Client: How does an antibody grip a surface where nonpolar side chains lie among lysines, arginine and acidic residues? That is the problem with this site on an archaeal lipoate--protein ligase.

The target sequence: MKNIKEVNGYSVGEIKASKYLRVVLRKKDDNVIEDIKIIGDFFAFPESAVDSLEDDLKGKTLEEALNIVEGYDVIFTGITKEDLKNAIKQAFKGGKNL

The starting antibody Fv: VH: EVQLEQSGAELMKPGASVKISCKATGYTFTNNLIEWIKQRPGHSLEWIGEIIVGLGLVYYNEKVKGKVTFTADASSNTAYMQLSSLTSEDSAVYYCARRGRGRNYWGQGTTLTVSS VL: DIELTQSPATLSVTPGDSVSLSCRASQSISNFLHWYQQKSHESPRLLIKYASESASGIPSRFSGSGSGTDFTLSINSVETEDFGVYFCQQSLSIPLTFGGGTKLDIK

Modelled complex:
Amino acid sequence: MKNIKEVNGYSVGEIKASKYLRVVLRKKDDNVIEDIKIIGDFFAFPESAVDSLEDDLKGKTLEEALNIVEGYDVIFTGITKEDLKNAIKQAFKGGKNL
Amino acid sequence: EVQLEQSGAELMKPGASVKISCKATGYTFTNNLIEWIKQRPGHSLEWIGEIIVGLGLVYYNEKVKGKVTFTADASSNTAYMQLSSLTSEDSAVYYCARRGRGRNYWGQGTTLTVSS
Amino acid sequence: DIELTQSPATLSVTPGDSVSLSCRASQSISNFLHWYQQKSHESPRLLIKYASESASGIPSRFSGSGSGTDFTLSINSVETEDFGVYFCQQSLSIPLTFGGGTKLDIK
């Protein structure tokens, strides 16, 4: 039996980047991000920027989220902002057949 | 520097349950992904599953479905693995490991012996 | 599940020898292949990540190569502290899987 939290409305976007990347998010009313985590084996500079980005994506629609990622003040190694945007798109579609 | 400290060795009887802890010390990210790995004597390593500590979201290997439960206490940076209905096949060393953000840390291992 | 097959199962060498350990995946895993060393009574230690990247603090005599399905760990001039078991592990998809290991023994 799965832990009930793992089925509690979260969906996953996973992209085959040069390093492991997984976006896990929960939608509210199917159109805004209620909660999001960006997980993976990449470097980010500054390191805190990923936590800040997660916070800034809460309450955003998909379009708003993608725009925020594109303009965010962060440098990634191992993934690109395009990889991250694609993982968010995948997770936003409900994460079926991951 | 992150270190993972696991709870001590356990000697258990068949049918019992046991809870193994894995405490992270040092700097940790909020998106702590903790892996659990089993190694029976003379065997290779077997991935049991993982937990995303900040969300409590878990993924289990299908081979251990119904055997294990992962939980975590984010305020103490501690992950837990509970094994139920113990049999001799559960006798092994169990490792927790943290993967992500270019880093890979392993706990020292917890030896579980299930003996009648 | 992605199966990893390691060869040889055991390799006996004299200190100073150079050796190569093989890991073959049942399907392409790109470069999502990692190498661990496990000495007697210790937890695994990451040596090589993403097929060829040295992990922090790993001696330069360890190197990795390969992509897709065929991967190699090379140890140039084996030292006595190097014997133990070496595992490959893939991280492309869950369940994460490990190879059966190659035991490196001193001759």

Consultant: It has to cover the nonpolar parts without leaving buried charges unpaired. All structures here are computed, and each binding change reflects how a model rates the predicted interface, with nothing measured. Numbering is sequential along each chain. Each step is compared with the reference, the leading design at that point.

Client: The first substitution is heavy Val58Thr, in CDR-H2, where the valine has no stable target contact.

Consultant: Predicted affinity holds level, and the reference stays. Threonine only grazes target Val7, probably too little for its hydroxyl to matter.

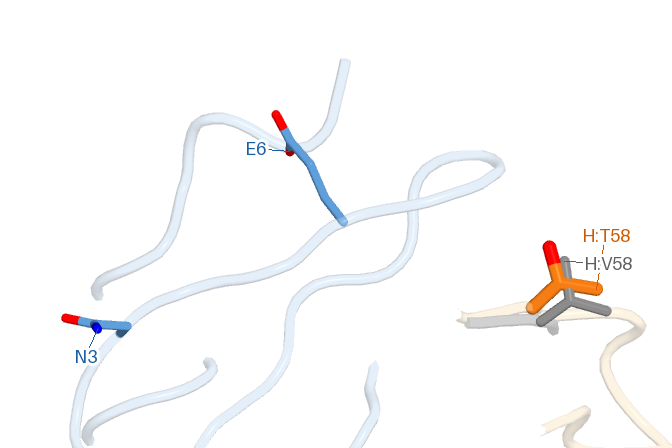
Heavy Val58Thr near target Asn3 and Glu6, with the old side chain gray, the new one orange and target residues blue. In every panel, a dashed line is a polar contact in that particular model; only those that persist from model to model count as bonds in the text.

Client: What about heavy Arg103Phe? This CDR-H3 arginine forms a salt bridge with target Glu47.

Consultant: Predicted affinity falls sharply, and the model cannot place the antibody reliably. Phenylalanine offers the carboxylate no countercharge, which suggests the bridge is important.

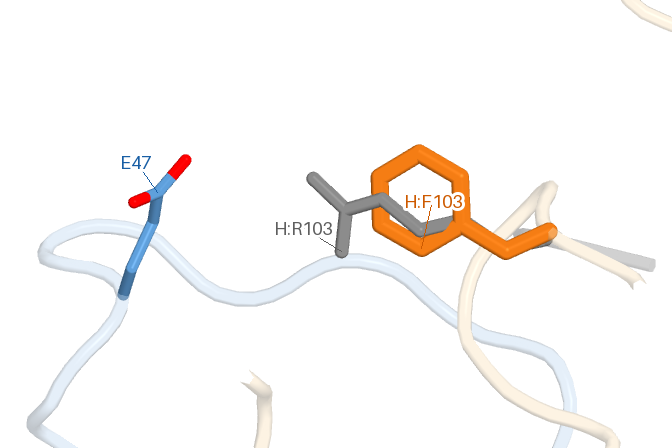
Heavy Arg103Phe with target Glu47.

Client: Next is heavy Leu33Ala/Gly100Leu. Leu33, in CDR-H1, rests on target Ile39, and Gly100, in CDR-H3, skims target Gly40 and Asp41.

Consultant: The pair comes out far behind in the prediction, with an uncertain binding mode. Alanine may uncover Ile39, or leucine may crowd the loop.

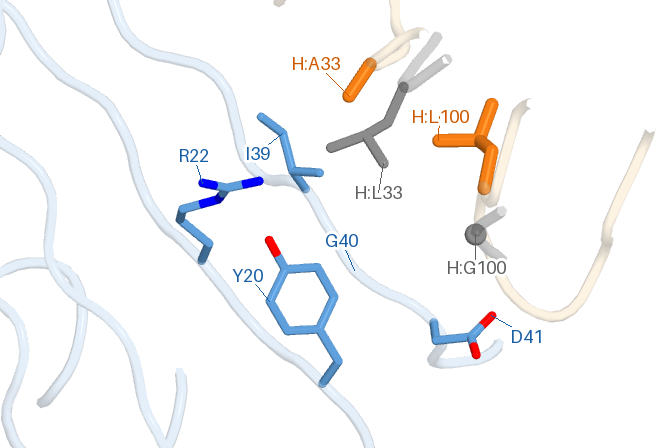
Heavy Leu33Ala/Gly100Leu with target Tyr20, Arg22, Ile39, Gly40 and Asp41.

Client: And heavy Thr30Gln/Gly102Val? Thr30 brushes target Asp51, while the Gly102 backbone hydrogen-bonds to target Asp41.

Consultant: That variant is predicted to bind far more weakly and has no dependable placement. A branched side chain could distort CDR-H3 beside Asp41, though Gln30 may share the blame.

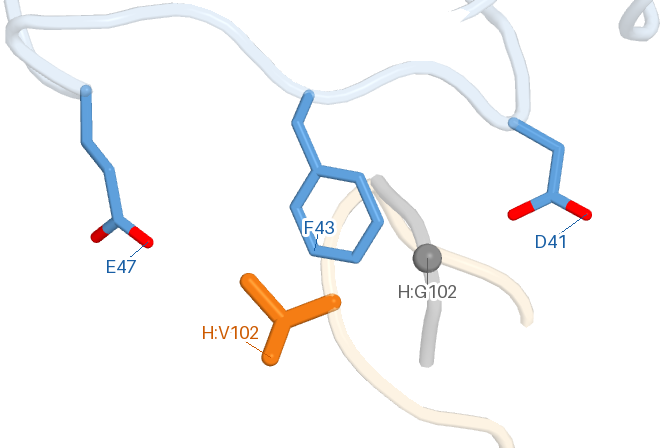
Heavy Gly102Val, overlaid on the earlier design's pose, with target Asp41, Phe43 and Glu47.

Client: Take heavy Val58Arg with light Glu53Trp. Val58 has no lasting contact, and Glu53, in CDR-L2, pairs with target Lys19.

Consultant: This is inferior by the score, and its docking is uncertain. Giving up the salt bridge is a plausible cost, but the arginine's effect cannot be separated out.

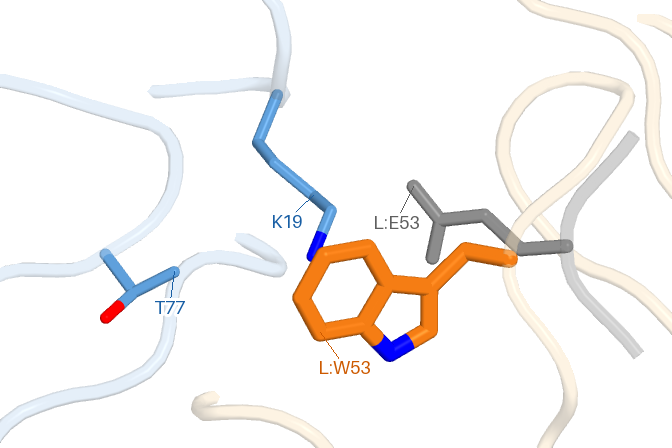
Light Glu53Trp with target Lys19 and Thr77.

Client: What does light Leu92Gly do? The leucine, in CDR-L3, makes no consistent contact.

Consultant: Predicted affinity is essentially unchanged, so the starting design remains the reference. The glycine backbone hydrogen-bonds to target Lys16, apparently for little net gain.

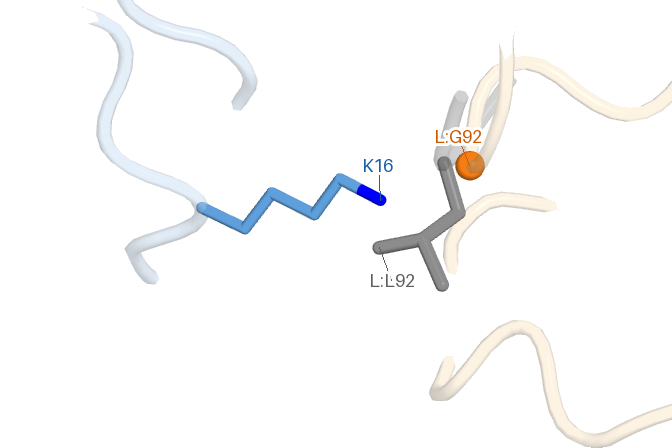
Light Leu92Gly with target Lys16.

Client: And light Leu92Phe, replacing that same unengaged leucine?

Consultant: Predicted affinity rises, and this becomes the reference. Phe92 makes the backbone bond too, but also lies against target Lys16, as light Phe32 now does. Lysine's long hydrocarbon stem suits an aromatic face, which probably explains the advantage over glycine.

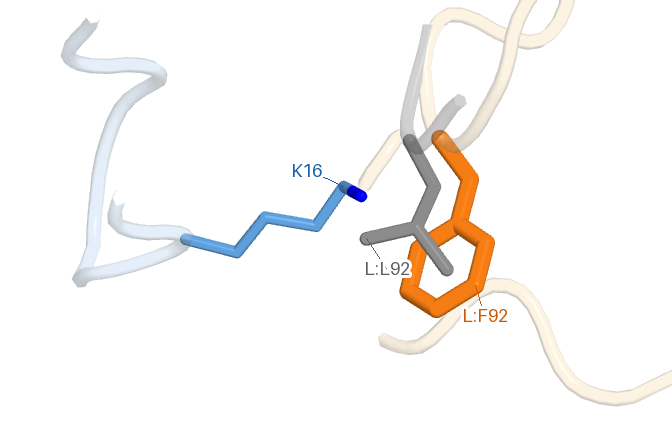
Light Leu92Phe with target Lys16.

Client: Now heavy Leu57Gln, in CDR-H2. The leucine leans on target Asn8 and Tyr10.

Consultant: It comes out about even in the prediction and is not kept. Glutamine lies against target Val7 and Tyr10, and heavy Asn31 picks up a hydrogen bond to target Glu54. This position seems to tolerate a polar tip.

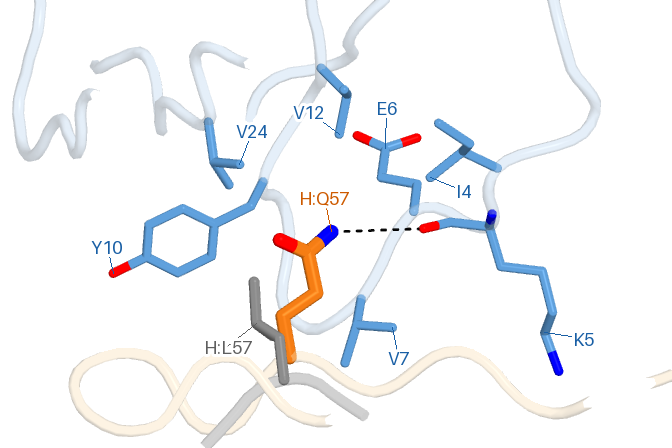
Heavy Leu57Gln with target residues including Val7, Tyr10, Val12 and Val24.

Client: How about heavy Ile52Tyr with light Asn31Asp? Ile52 sits on target Ile39, and light Asn31 just reaches target Ser18.

Consultant: Predicted affinity drops steeply, and no trustworthy complex emerges. Tyrosine may be too bulky against Ile39, although the added negative charge could also matter.

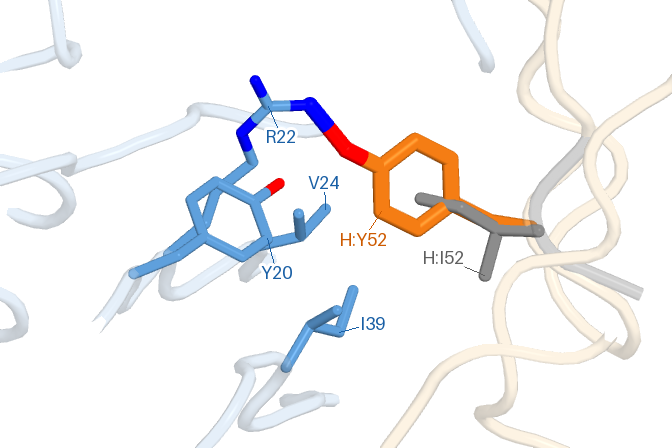
Heavy Ile52Tyr with target Tyr20, Arg22, Val24 and Ile39.

Client: Then heavy Gly100Ser with light Phe92Leu. Gly100 lightly meets target Gly40 and Asp41, while Phe92 covers and hydrogen-bonds to target Lys16.

Consultant: The variant is predicted to bind more weakly. Leu92 keeps the backbone bond but loses the packing, which likely undoes the earlier gain. Ser100 touches as faintly as glycine did, yet heavy Arg101 slips off target Phe42, so serine may contribute.

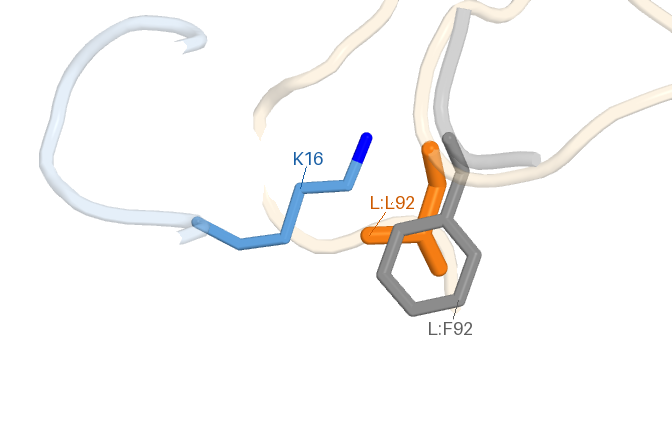
Light Phe92Leu with target Lys16.

Client: What of heavy Arg101Lys/Arg103Glu? Arg101 lies against target Phe42 and Val50, bonds backbone to backbone with Gly40, and hydrogen-bonds to the Glu47 backbone. Arg103 pairs with Glu47's charge.

Consultant: They come out behind in the prediction. Lys101 retains only the Gly40 bond, and Glu103 merely brushes target Phe43. Heavy Gly102 gains a bond to the Asp41 backbone, but that seemingly cannot offset losing the packing and the hold on Glu47.

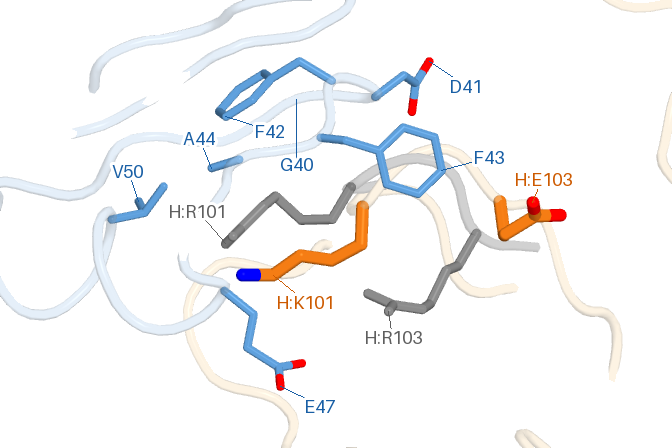
Heavy Arg101Lys/Arg103Glu with target residues including Gly40, Phe42, Phe43, Glu47 and Val50.

Client: Consider heavy Val58Thr/Tyr59Trp. In the reference, Val58 grazes target Asn3 and Ile4, and Tyr59 grazes Asn3.

Consultant: This pair is far superior by the score and becomes the reference. Trp59 spreads over target Lys5, Arg22, Val24 and Leu98, while Thr58 only skims Lys5. Since Val58Thr alone was neutral earlier, the broad indole probably supplies the gain by covering nonpolar side chains and the stems of charged ones. Heavy Asn31 also bonds to target Glu54, though heavy Leu55 leaves Val24 and heavy Arg99 nears the like charge of Arg22.

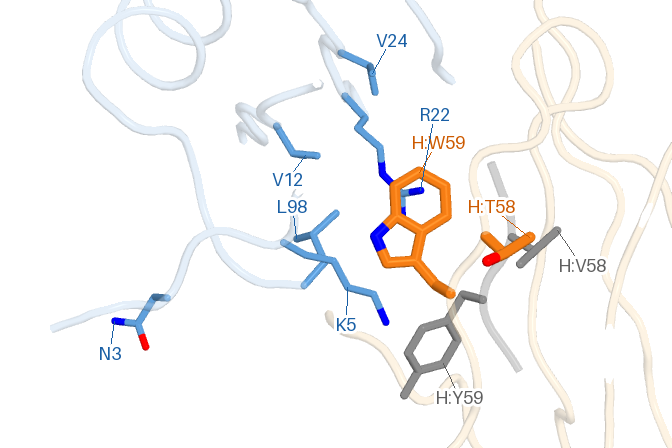
Heavy Val58Thr/Tyr59Trp with target Asn3, Lys5, Val12, Arg22, Val24 and Leu98.

Client: Next, heavy Leu55Phe with light Ser91Val. Leu55 rests against target Tyr10 and Lys37, and Ser91 has no regular contact.

Consultant: Predicted affinity falls a long way. Phe55 keeps those partners and adds target Val24, Asp35 and Ile36, while heavy Leu57 loses Val24 and Val91 stays clear of the target. The contacts do not explain so large a loss.

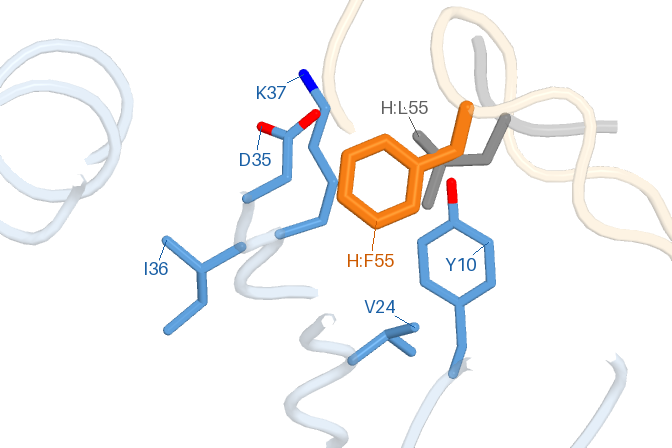
Heavy Leu55Phe with target Tyr10, Val24, Asp35, Ile36 and Lys37.

Client: And heavy Asn31Trp/Arg101Met? Asn31 hydrogen-bonds to target Glu54, and Arg101 engages target Gly40, Phe42, Val50 and the Glu47 backbone.

Consultant: These are predicted to bind much more weakly. Trp31 lies on target Lys37 without the Glu54 bond. Met101 preserves the packing and the Gly40 bond, but its side chain cannot donate a hydrogen bond to Glu47. Either lost polar contact could be responsible.

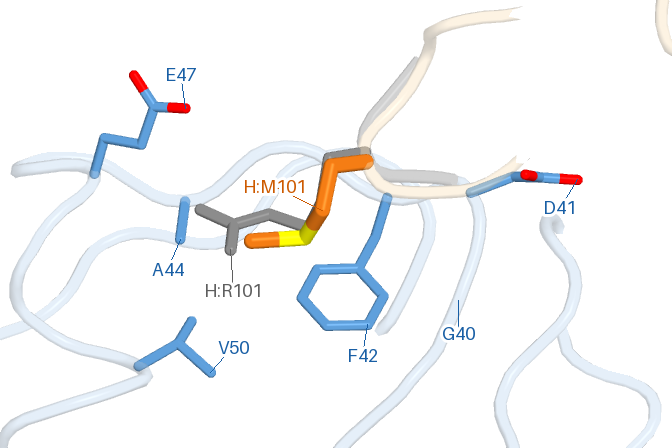
Heavy Arg101Met with target residues including Gly40, Phe42, Glu47 and Val50.

Client: What about heavy Gly102Phe with light Phe92Gly? Gly102's backbone bonds to target Asp41, and Phe92 lies on and bonds to target Lys16.

Consultant: The variant is far inferior by the score. Phe102 loses the Asp41 bond and presses on target Glu47, perhaps displacing heavy Arg103, whose salt bridge disappears. Gly92 keeps only its backbone bond, and heavy Trp59 loses target Arg22. A new bridge from heavy Arg101 to target Asp51 apparently cannot compensate.

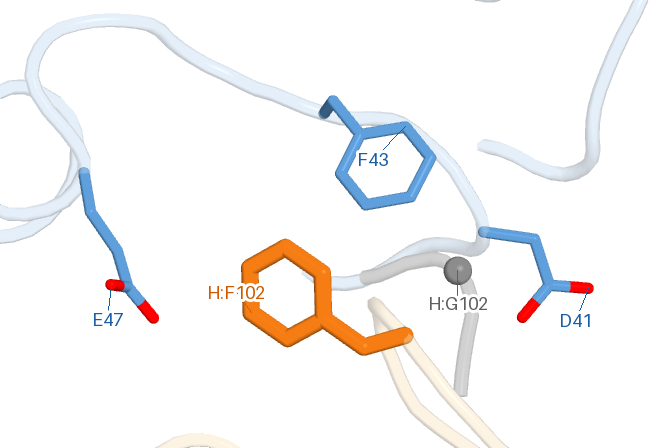
Heavy Gly102Phe with target Asp41, Phe43 and Glu47.

Client: And heavy Phe29Ser/Leu33Phe? Phe29 now only brushes target Glu47, and Leu33 sits on target Ile39.

Consultant: This comes out ahead in the prediction and becomes the reference. Ser29 makes no stable contact, while Phe33 keeps Ile39 and extends to target Tyr20 and Arg22. The ring's wider coverage is the likelier cause, though neither substitution appears alone.

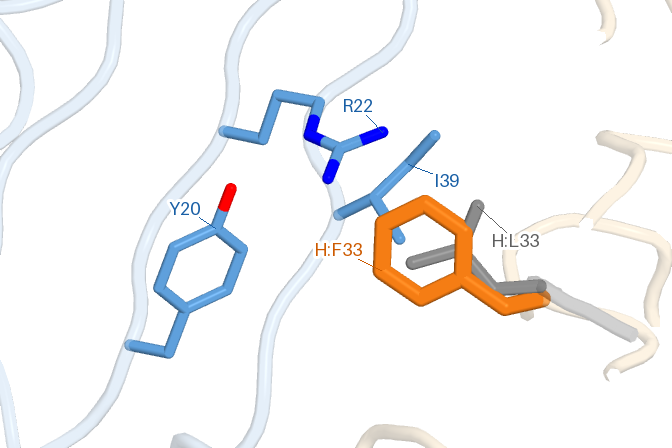
Heavy Leu33Phe with target Tyr20, Arg22 and Ile39.

Client: Which design leads overall?

Consultant: That one, carrying heavy Phe29Ser/Leu33Phe/Val58Thr/Tyr59Trp and light Leu92Phe. It is predicted to bind far more tightly than the start, with a confidently modelled interface.

Its sequence: VH: EVQLEQSGAELMKPGASVKISCKATGYTSTNNFIEWIKQRPGHSLEWIGEIIVGLGLTWYNEKVKGKVTFTADASSNTAYMQLSSLTSEDSAVYYCARRGRGRNYWGQGTTLTVSS VL: DIELTQSPATLSVTPGDSVSLSCRASQSISNFLHWYQQKSHESPRLLIKYASESASGIPSRFSGSGSGTDFTLSINSVETEDFGVYFCQQSFSIPLTFGGGTKLDIK

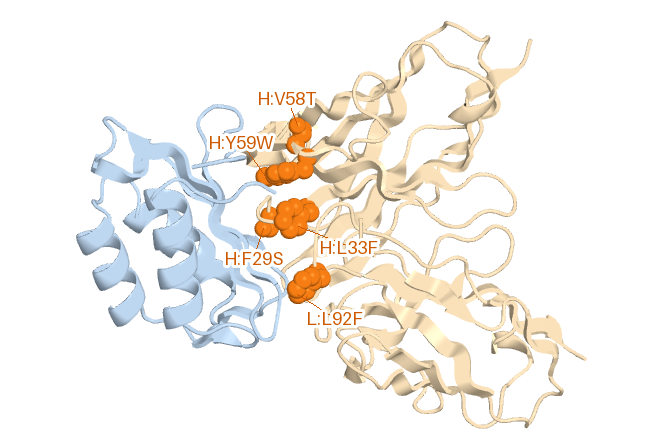
The whole final complex, with the target pale blue, the binder pale orange and side chains that differ from the start as orange spheres.

Client: So what does this target want from a binder?

Consultant: The predictions favor aromatic faces over its nonpolar patches and long charged side chains: heavy Trp59 on target Arg22, Val24 and Leu98, heavy Phe33 on Tyr20, Arg22 and Ile39, and light Phe92 on Lys16. Aliphatic heavy Ile52 and Leu55 cover the neighboring strands, while heavy position 57 also accepts glutamine.

They also favor keeping the polar partners: heavy Arg101 and Arg103 at target Glu47, heavy Glu50 at Arg22, heavy Asn31 at Glu54, light Glu53 at Lys19, and heavy Arg99 and light Tyr50 at Asp41. Glycines at heavy 100 and 102 appear to let CDR-H3 lie close to target Gly40 and Asp41.

They argue against removing the salt bridge at heavy 103 and, less certainly because those substitutions came in pairs, against bulk at those glycines or aromatic rings at heavy 31, 52 and 55.